# Substitutions in a minibinder against a Porticoccaceae cytoplasmic protein

The target was a cytoplasmic protein from a Porticoccaceae bacterium.

Target sequence: MIKIPIESLDRSIIFSIIEEFVLREGTDYGAYEVNFQSKIDEIYRKLESDEYSISYDESTESCTIIANVSLDKYCN

Starting binder sequence: SPELIRLLEELAREIAEIVGEDFSKEAFLRLLRSQMRRVRKVPGDETARKIANAARKARSEARRSDTLRQRKIALAKLNVAIIAHLIILKNQ

Predicted complex (target, then binder):
């Protein structure tokens, strides 16, 4: 997995990646848009604090958001 | 590689036609040129092929998408893939 520096991405790109991740994780956001936006904001803060990373898996050719403790496990 | 740059510019034009008025082709190409200059390596055939494959996936996903949000997500994933492959090239 390759860690993507968030400073290399425009903010709109980062939000699109977060949005896809939240939708993919399969939570029930239909009637509660406030909860959806609140989750996006939470993940964005974790990216800023380097608690989470945007990562790219070359073998699957896909990107995701992963906690940095889990990313260290994959790189080791 | 002048050939890779031409490919990316052509694909940026095609993606702009799909995504529409919220897509800034010039900003996208400027970011790509900046990242390629930082690498200071000419992408070889393997890197170019991987970027072209990512671009084809993103275009196909955007064309099948019914919403601007889904098209923006497809473009965002392409941006990540390009940067990832340039990081891999830089580390070689």
């Amino acid at each position: 997995m390759i860690k993507i520096p968030i400073e290399s991405l425009d903010r709109s790109i980062i939000f699109s990646i977060i949005e896809e991740f939240v939708l993919r994780e399969g939570t029930d956001y239909g009637a509660y848009e406030v909860n959806f936006q609140s989750k996006i904001d939470e993940i964005y803060r974790k990216l800023e604090s380097d608690e989470y990373s945007i990562s790219y898996d070359e073998s699957t050719e896909s990107c995701t958001i992963i906690a940095n403790v889990s990313l260290d496990k994959y790189c080791n | 590689s002048p050939e890779l740059i031409r490919l990316l510019e052509e694909l940026a034009r095609e993606i702009a036609e799909i995504v529409g008025e919220d897509f800034s082709k010039e900003a996208f190409l400027r970011l790509l040129r900046s990242q390629m200059r930082r690498v200071r390596k000419v992408p070889g055939d393997e890197t170019a092929r991987k970027i072209a494959n990512a671009a084809r996936k993103a275009r196909s996903e955007a064309r099948r998408s019914d919403t601007l949000r889904q098209r923006k997500i497809a473009l965002a994933k392409l941006n990540v893939a390009i940067i990832a492959h340039l990081i891999i090239l830089k580390n070689q």

All structures and effects on binding were predicted computationally rather than measured.

1. The starting binder served as the first template for E21G/L31I. E21, in a loop, made no lasting target contact, and L31 in helix 2 only grazed target S8. This variant was expected to bind on par with the template. G21 remained free of the target while I31 rested against target D10, apparently to little benefit. Neither substitution was kept.

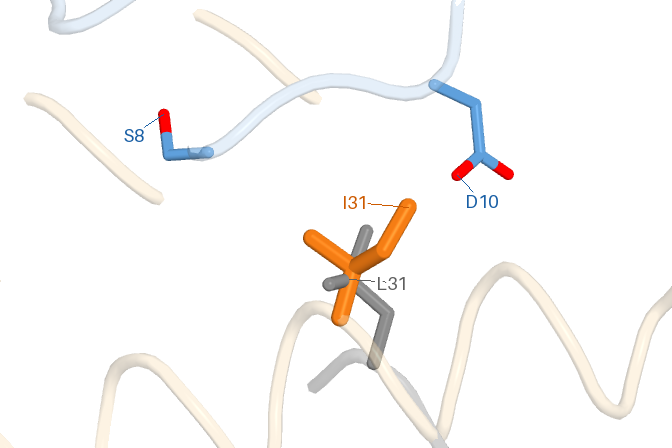
Binder L31I near target S8 and D10, with the old side chain in gray, the new one in orange and target residues in blue. Here and below, any dashes link polar atoms that lie close in one sampled model; the text counts only contacts that most of the models share.

2. A76R/V80L altered helix 4, where A76 lay against target I13 and I17, and V80 sat among target I4, L9, I17, I54, Y56 and C63. In the model, the variant seemed to bind less strongly than the template. R76 reached target S16 and E20 but left I13, L80 lost target I4 and I54, and the salt bridge from binder R69 to target E19 disappeared. The larger side chains probably shifted the helix on its hydrophobic seat.

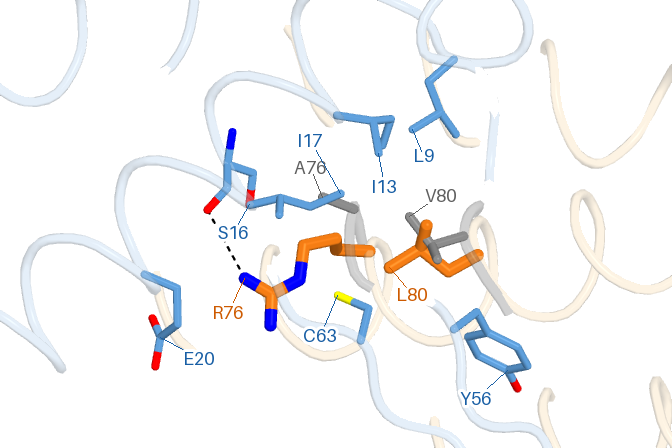
Binder V80L and A76R with target L9, I13, S16, I17, E20, Y56 and C63.

3. K57I/I83L replaced a helix 3 lysine that hydrogen-bonded to the backbone of target E61 and a helix 4 isoleucine that touched target I4, S8 and L9. Predicted affinity turned out essentially unchanged. L83 kept the same partners, while I57 could not form the hydrogen bond. New hydrogen bonds from binder R38 to target S8 and binder N53 to target E61 may have compensated.

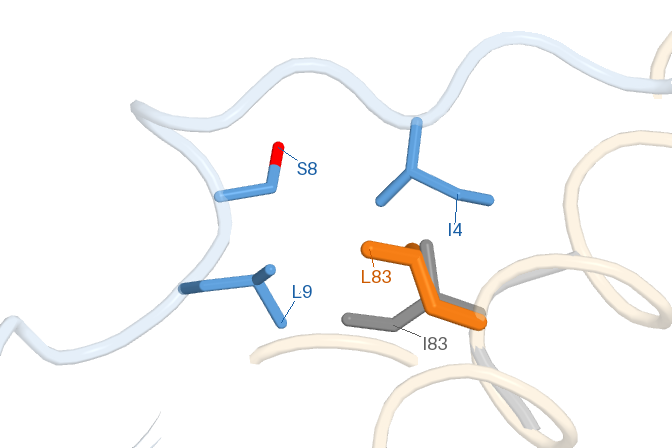
Binder I83L with target I4, S8 and L9.

4. K50R/N79Q changed K50 in helix 3, which formed a salt bridge with target E58, and N79 in helix 4, which brushed target L9 and I13. The result was predicted to bind about as well as the template. R50 had no stable partner, whereas the longer Q79 settled against target L9 and I13. Either the effects cancelled or both were small.

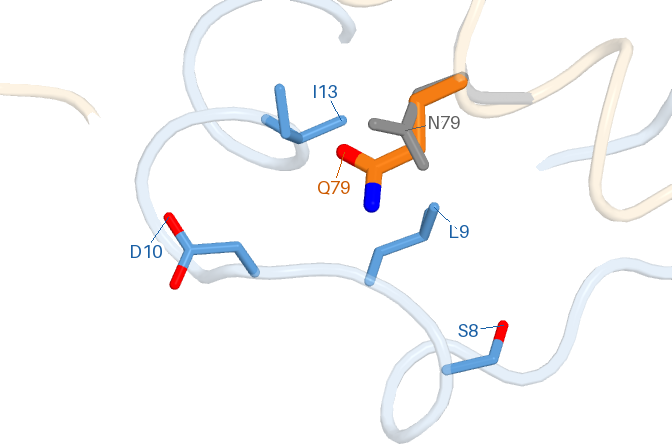
Binder N79Q with target S8, L9, D10 and I13.

5. In helix 4, R69A/N79E removed an arginine salt-bridged to target E19 and placed an acid where N79 skimmed target L9 and I13. With these substitutions, the modelled binder became neither tighter nor weaker. A69 scarcely reached target E19, and E79 lay against target I13. The salt bridge thus appeared dispensable, as ion pairs exposed to water often are.

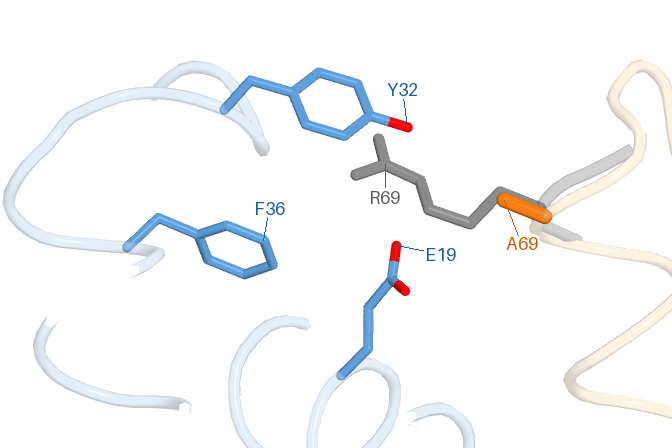
Binder R69A with target E19, Y32 and F36.

6. A81L/A84L enlarged two helix 4 alanines that both rested on target Y56. The variant's predicted affinity decreased sharply. The binder could no longer be placed reliably, so its contacts were unknown. The methyl groups had probably allowed a close approach to the tyrosine ring that two leucines prevented.

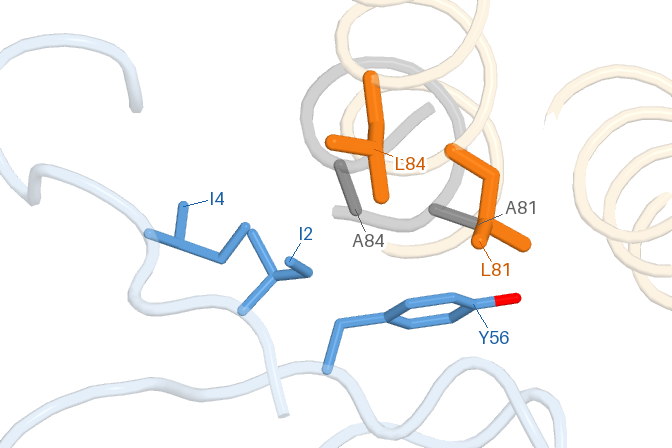
Binder A84L and A81L, superimposed on the template's pose, with target I2, I4 and Y56.

7. K72Q/A76M changed helix 4 at K72, in marginal contact with target S16, and at A76, which faced target I13 and I17. Binding was expected to be weaker than the template's. Q72 made no lasting contact, and M76 added target S16 and E20, but binder I73, K77 and V80 lost target S16, C63 and I4, respectively. As with arginine, a long side chain at position 76 seemed to gain contacts at its neighbours' expense.

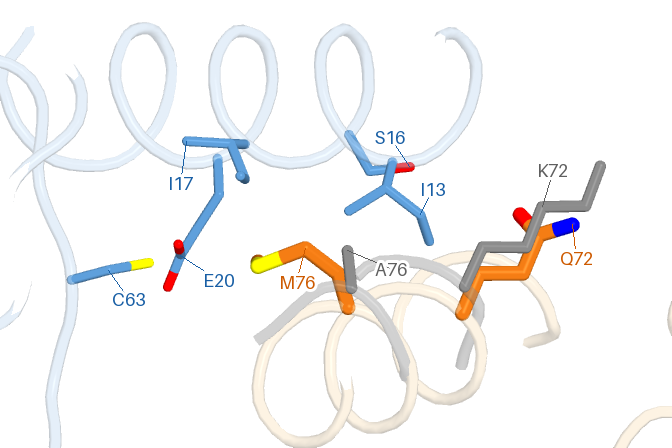
Binder A76M and K72Q with target I13, S16, I17, E20 and C63.

8. K50Q/A81I replaced the helix 3 lysine paired with target E58 and a helix 4 alanine on target Y56. The modelled variant appeared to bind less strongly than the template. Q50 had no steady partner. I81 still touched target Y56, but that tyrosine lost its packing with binder V80 and its hydrogen bond to binder H85. Since variant 4 had tolerated losing the salt bridge, crowding by the branched isoleucine was the likelier cause.

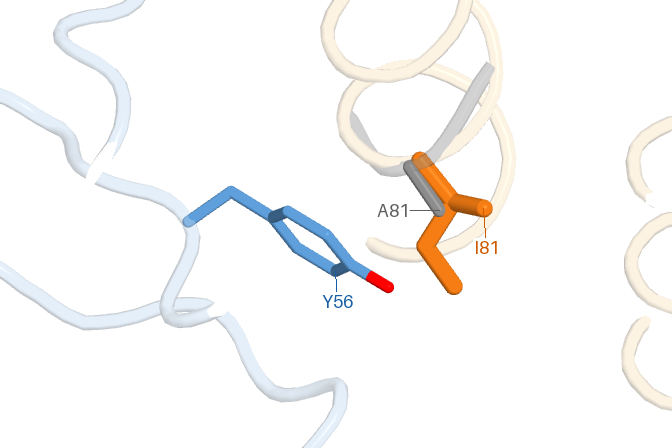
Binder A81I with target Y56.

9. V80W/A84I altered the helix 4 valine in the target's hydrophobic patch and the alanine one turn along, on target Y56. Computed affinity turned out far lower than the template's. No dependable binding geometry emerged. Both replacements were hydrophobic, so their size probably exceeded the available space even though their chemistry matched it.

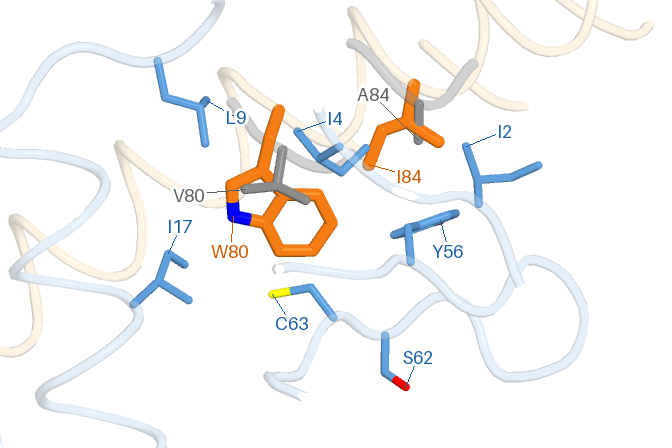
Binder V80W and A84I, superimposed on the template's pose, with target I2, I4, L9, I17, Y56, S62 and C63.

10. V80L/A84N put leucine into the same hydrophobic patch and asparagine in place of the alanine on target Y56. The prediction was a much poorer binder than the template, again without a trustworthy bound structure. V80L had also appeared in the milder loss of variant 2, which suggested that a larger, polar group at position 84 added to the damage.

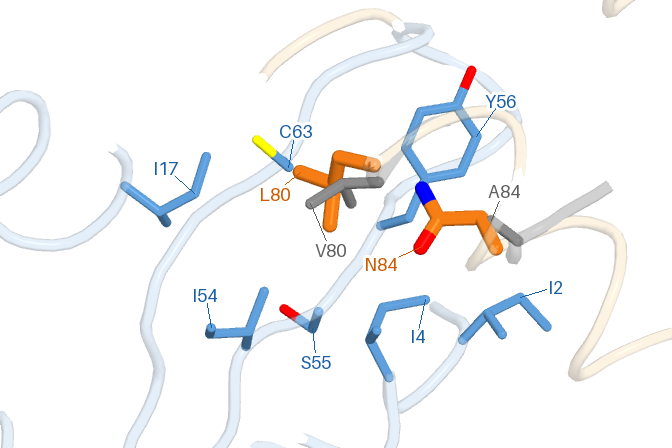
Binder V80L and A84N, superimposed on the template's pose, with target I2, I4, I17, I54, S55, Y56 and C63.

11. K77H/I83Q changed helix 4 at K77, which touched target C63, and I83, which touched target I4, S8 and L9. Once the pair was introduced, the binder became tighter in the prediction, and this variant became the template. H77 kept target C63 while packing against and hydrogen-bonding to target E20, and Q83 retained only target L9. In helix 1, binder A16 gained contact with target D10 and I13 and a backbone hydrogen bond to target S12. These gains apparently outweighed losses that included the bond from binder H85 to target Y56, although neither substitution could be credited alone.

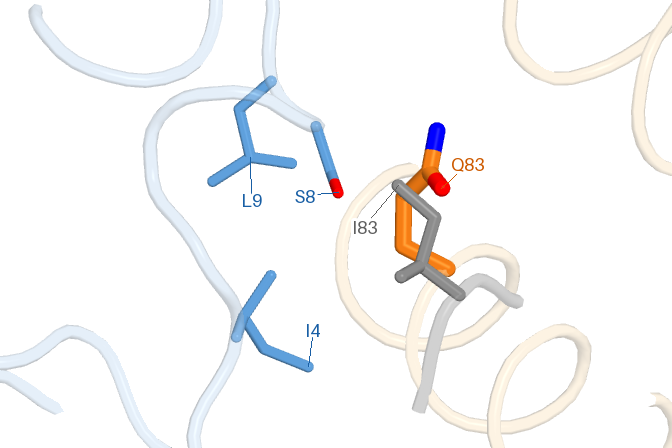
Binder I83Q with target I4, S8 and L9.

12. V19A/K50M shortened V19 in helix 1, which lay against target S12 and I13, and replaced the helix 3 lysine paired with target E58. Predicted affinity was maintained, and the template stayed as it was. A19 kept only target I13, M50 grazed target E61, and binder A16 lost target S12 and I13. Neither these lost contacts nor the salt bridge seemed essential.

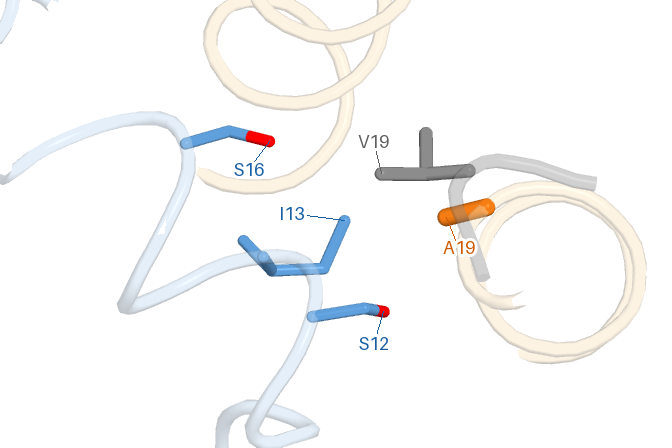
Binder V19A with target S12, I13 and S16.

13. V19A/Q83M again trimmed the valine on target S12 and I13, and also replaced the helix 4 glutamine on target L9. This variant was expected to bind more weakly than the template. M83 touched target I4 and S8 instead, while binder A16 and A19 lost their hold on the target. Because V19A had been tolerated in variant 12, Q83M was the stronger suspect. Glutamine may have favored an orientation that brought helix 1 into the interface.

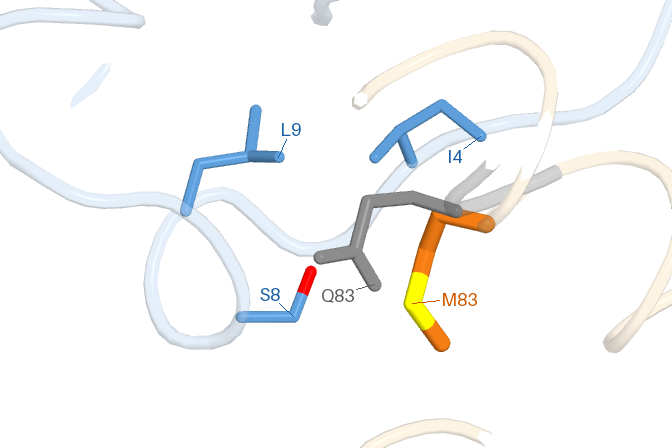
Binder Q83M with target I4, S8 and L9.

14. I73L/A84K changed two helix 4 residues that rested on target E20 and Y56, respectively. The variant seemed, in the model, to bind less strongly than the template. L73 kept its partner, and K84 added target I2, I4 and a salt bridge with target E58. However, binder V80 lost target I17 and I54, and binder H77 no longer packed against target E20. The new ion pair probably could not repay the loosened central packing.

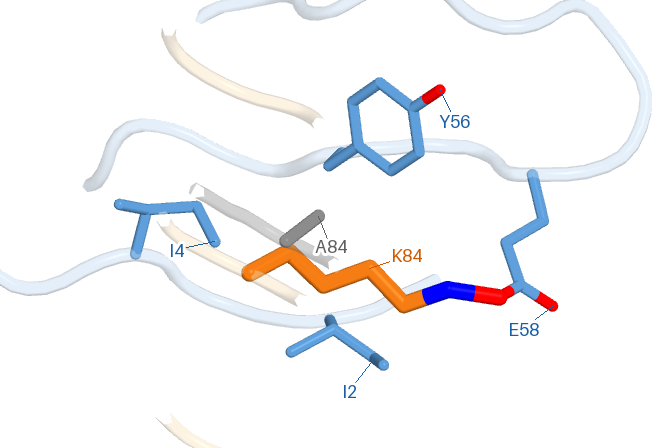
Binder A84K with target I2, I4, Y56 and E58.

15. In helix 4, H77F/A84W replaced the histidine on target E20 and C63 and the alanine on target Y56. Predicted affinity turned out lower. F77 kept both partners but could not hydrogen-bond to target E20. W84 left target Y56 for I2, I4 and E58, while binder I87 and I88 lost target I2, and binder V80 lost target I54. Both the missing bond and the bulky indole may have contributed.

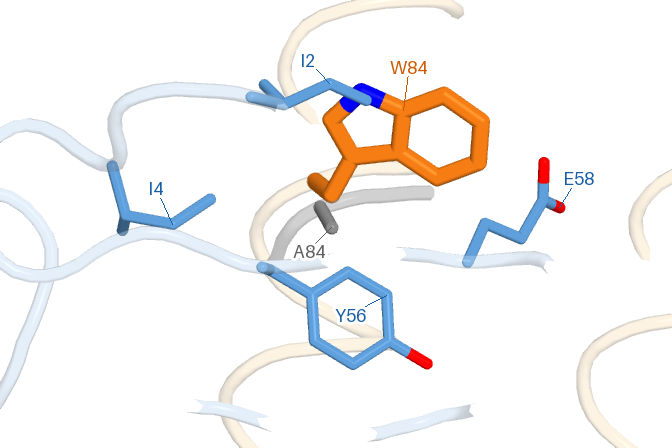
Binder A84W with target I2, I4, Y56 and E58.

16. E17D/F28Y made conservative changes in helices 1 and 2, at residues with no persistent target contact. The result was predicted to be a better binder than the template, and it became the new template. Neither new residue engaged the target, binder A16 lost target S12 and I13, and binder V80 lost target I17. The contacts therefore did not explain the gain, which may have arisen within the binder's own fold.

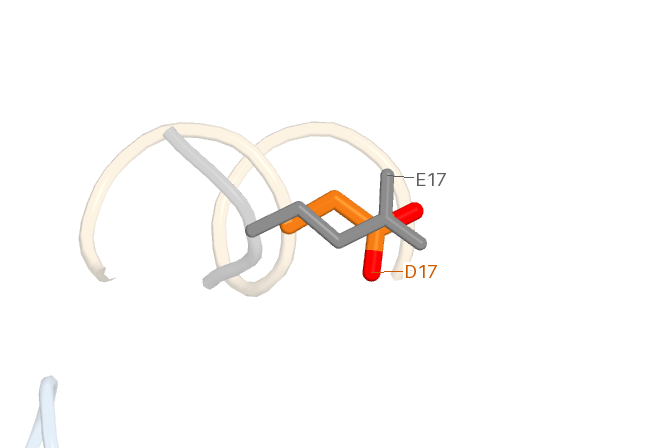
Binder E17D, with no target residue near enough to be drawn.

17. N53R/I88R introduced arginines at N53 in helix 3, which had no stable target partner, and I88 in helix 4, which touched target I2. With both in place, predicted binding became neither tighter nor weaker, and they were not kept. R53 formed a salt bridge with target E61, and R88 formed one with target E58 while retaining I2. The cost of stripping water from the charges may have offset their attraction.

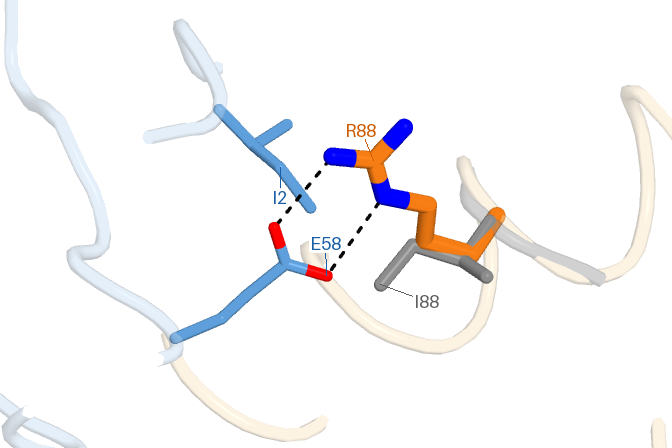
Binder I88R with target I2 and E58.

18. N79S/L89A shortened two helix 4 residues, of which N79 touched target I13 and L89 made no lasting target contact. The variant's computed affinity decreased greatly. S79 still touched target I13, A89 stayed clear of the target, and binder V80 lost target I54, which hardly explained so large a drop. L89 may have supported the binder's own structure.

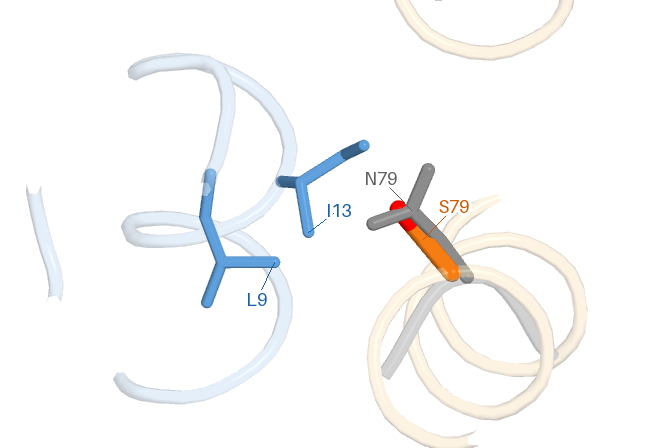
Binder N79S with target L9 and I13.

19. M36I/N79S combined the same change beside target I13 with one at M36 in helix 2, which had no consistent target contact. Binding was expected to be on par with the template's, and the variant was not adopted. I36 remained outside the interface and S79 kept target I13, while binder V80 regained target I17 and binder H77 lost its packing on target E20. Tolerance of serine here pointed to L89A as the likelier cause of the preceding loss.

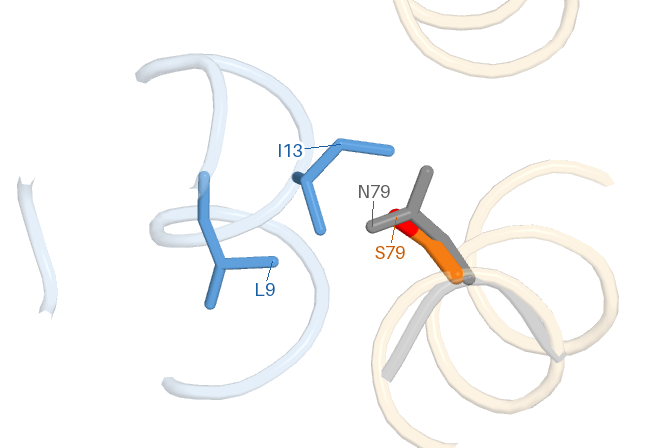
Binder N79S, in the M36I/N79S variant, with target L9 and I13.

The best design was variant 16, which carried E17D/F28Y/K77H/I83Q. It was predicted to bind far better than the starting binder, and its interface was modelled with confidence.

Final binder sequence: SPELIRLLEELAREIADIVGEDFSKEAYLRLLRSQMRRVRKVPGDETARKIANAARKARSEARRSDTLRQRKIALAHLNVAIQAHLIILKNQ

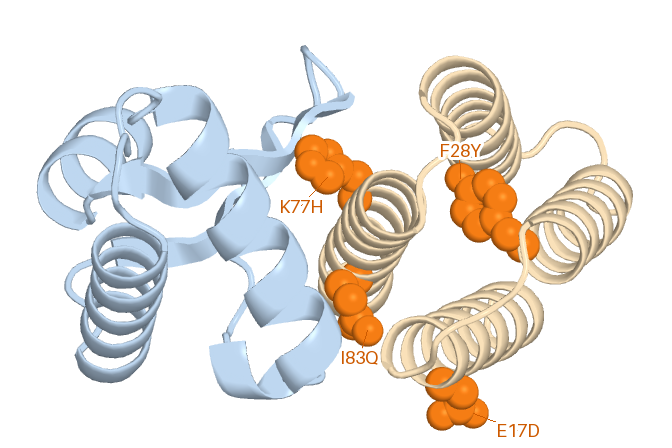
The final complex, with the target in pale blue, the binder in pale orange and side chains that differ from the start as orange spheres.

Against this target, the predictions favored a closely seated helix 4 with small hydrophobic side chains at its centre. Binder V80 fitted among target L9, I54, Y56 and C63, binder A76 faced target I13 and I17, and binder A81 and A84 lay on target Y56. Beside this core, they favored a pair of polar residues, H77 hydrogen-bonded to target E20 and Q83 against target L9, with helix 1 resting on target D10, S12 and I13. Binder position 79 accepted several polar side chains, and position 88 covered target I2 with either isoleucine or arginine.

The main thing to avoid was added bulk at binder positions 76, 80, 81 and 84, since every variant that enlarged one was predicted to bind more weakly, even when the new side chain gained contacts. Adding or removing peripheral salt bridges to target E19, E58 and E61 appeared to matter little. Away from the interface, the predictions favored binder D17 and Y28 together and argued for keeping L89.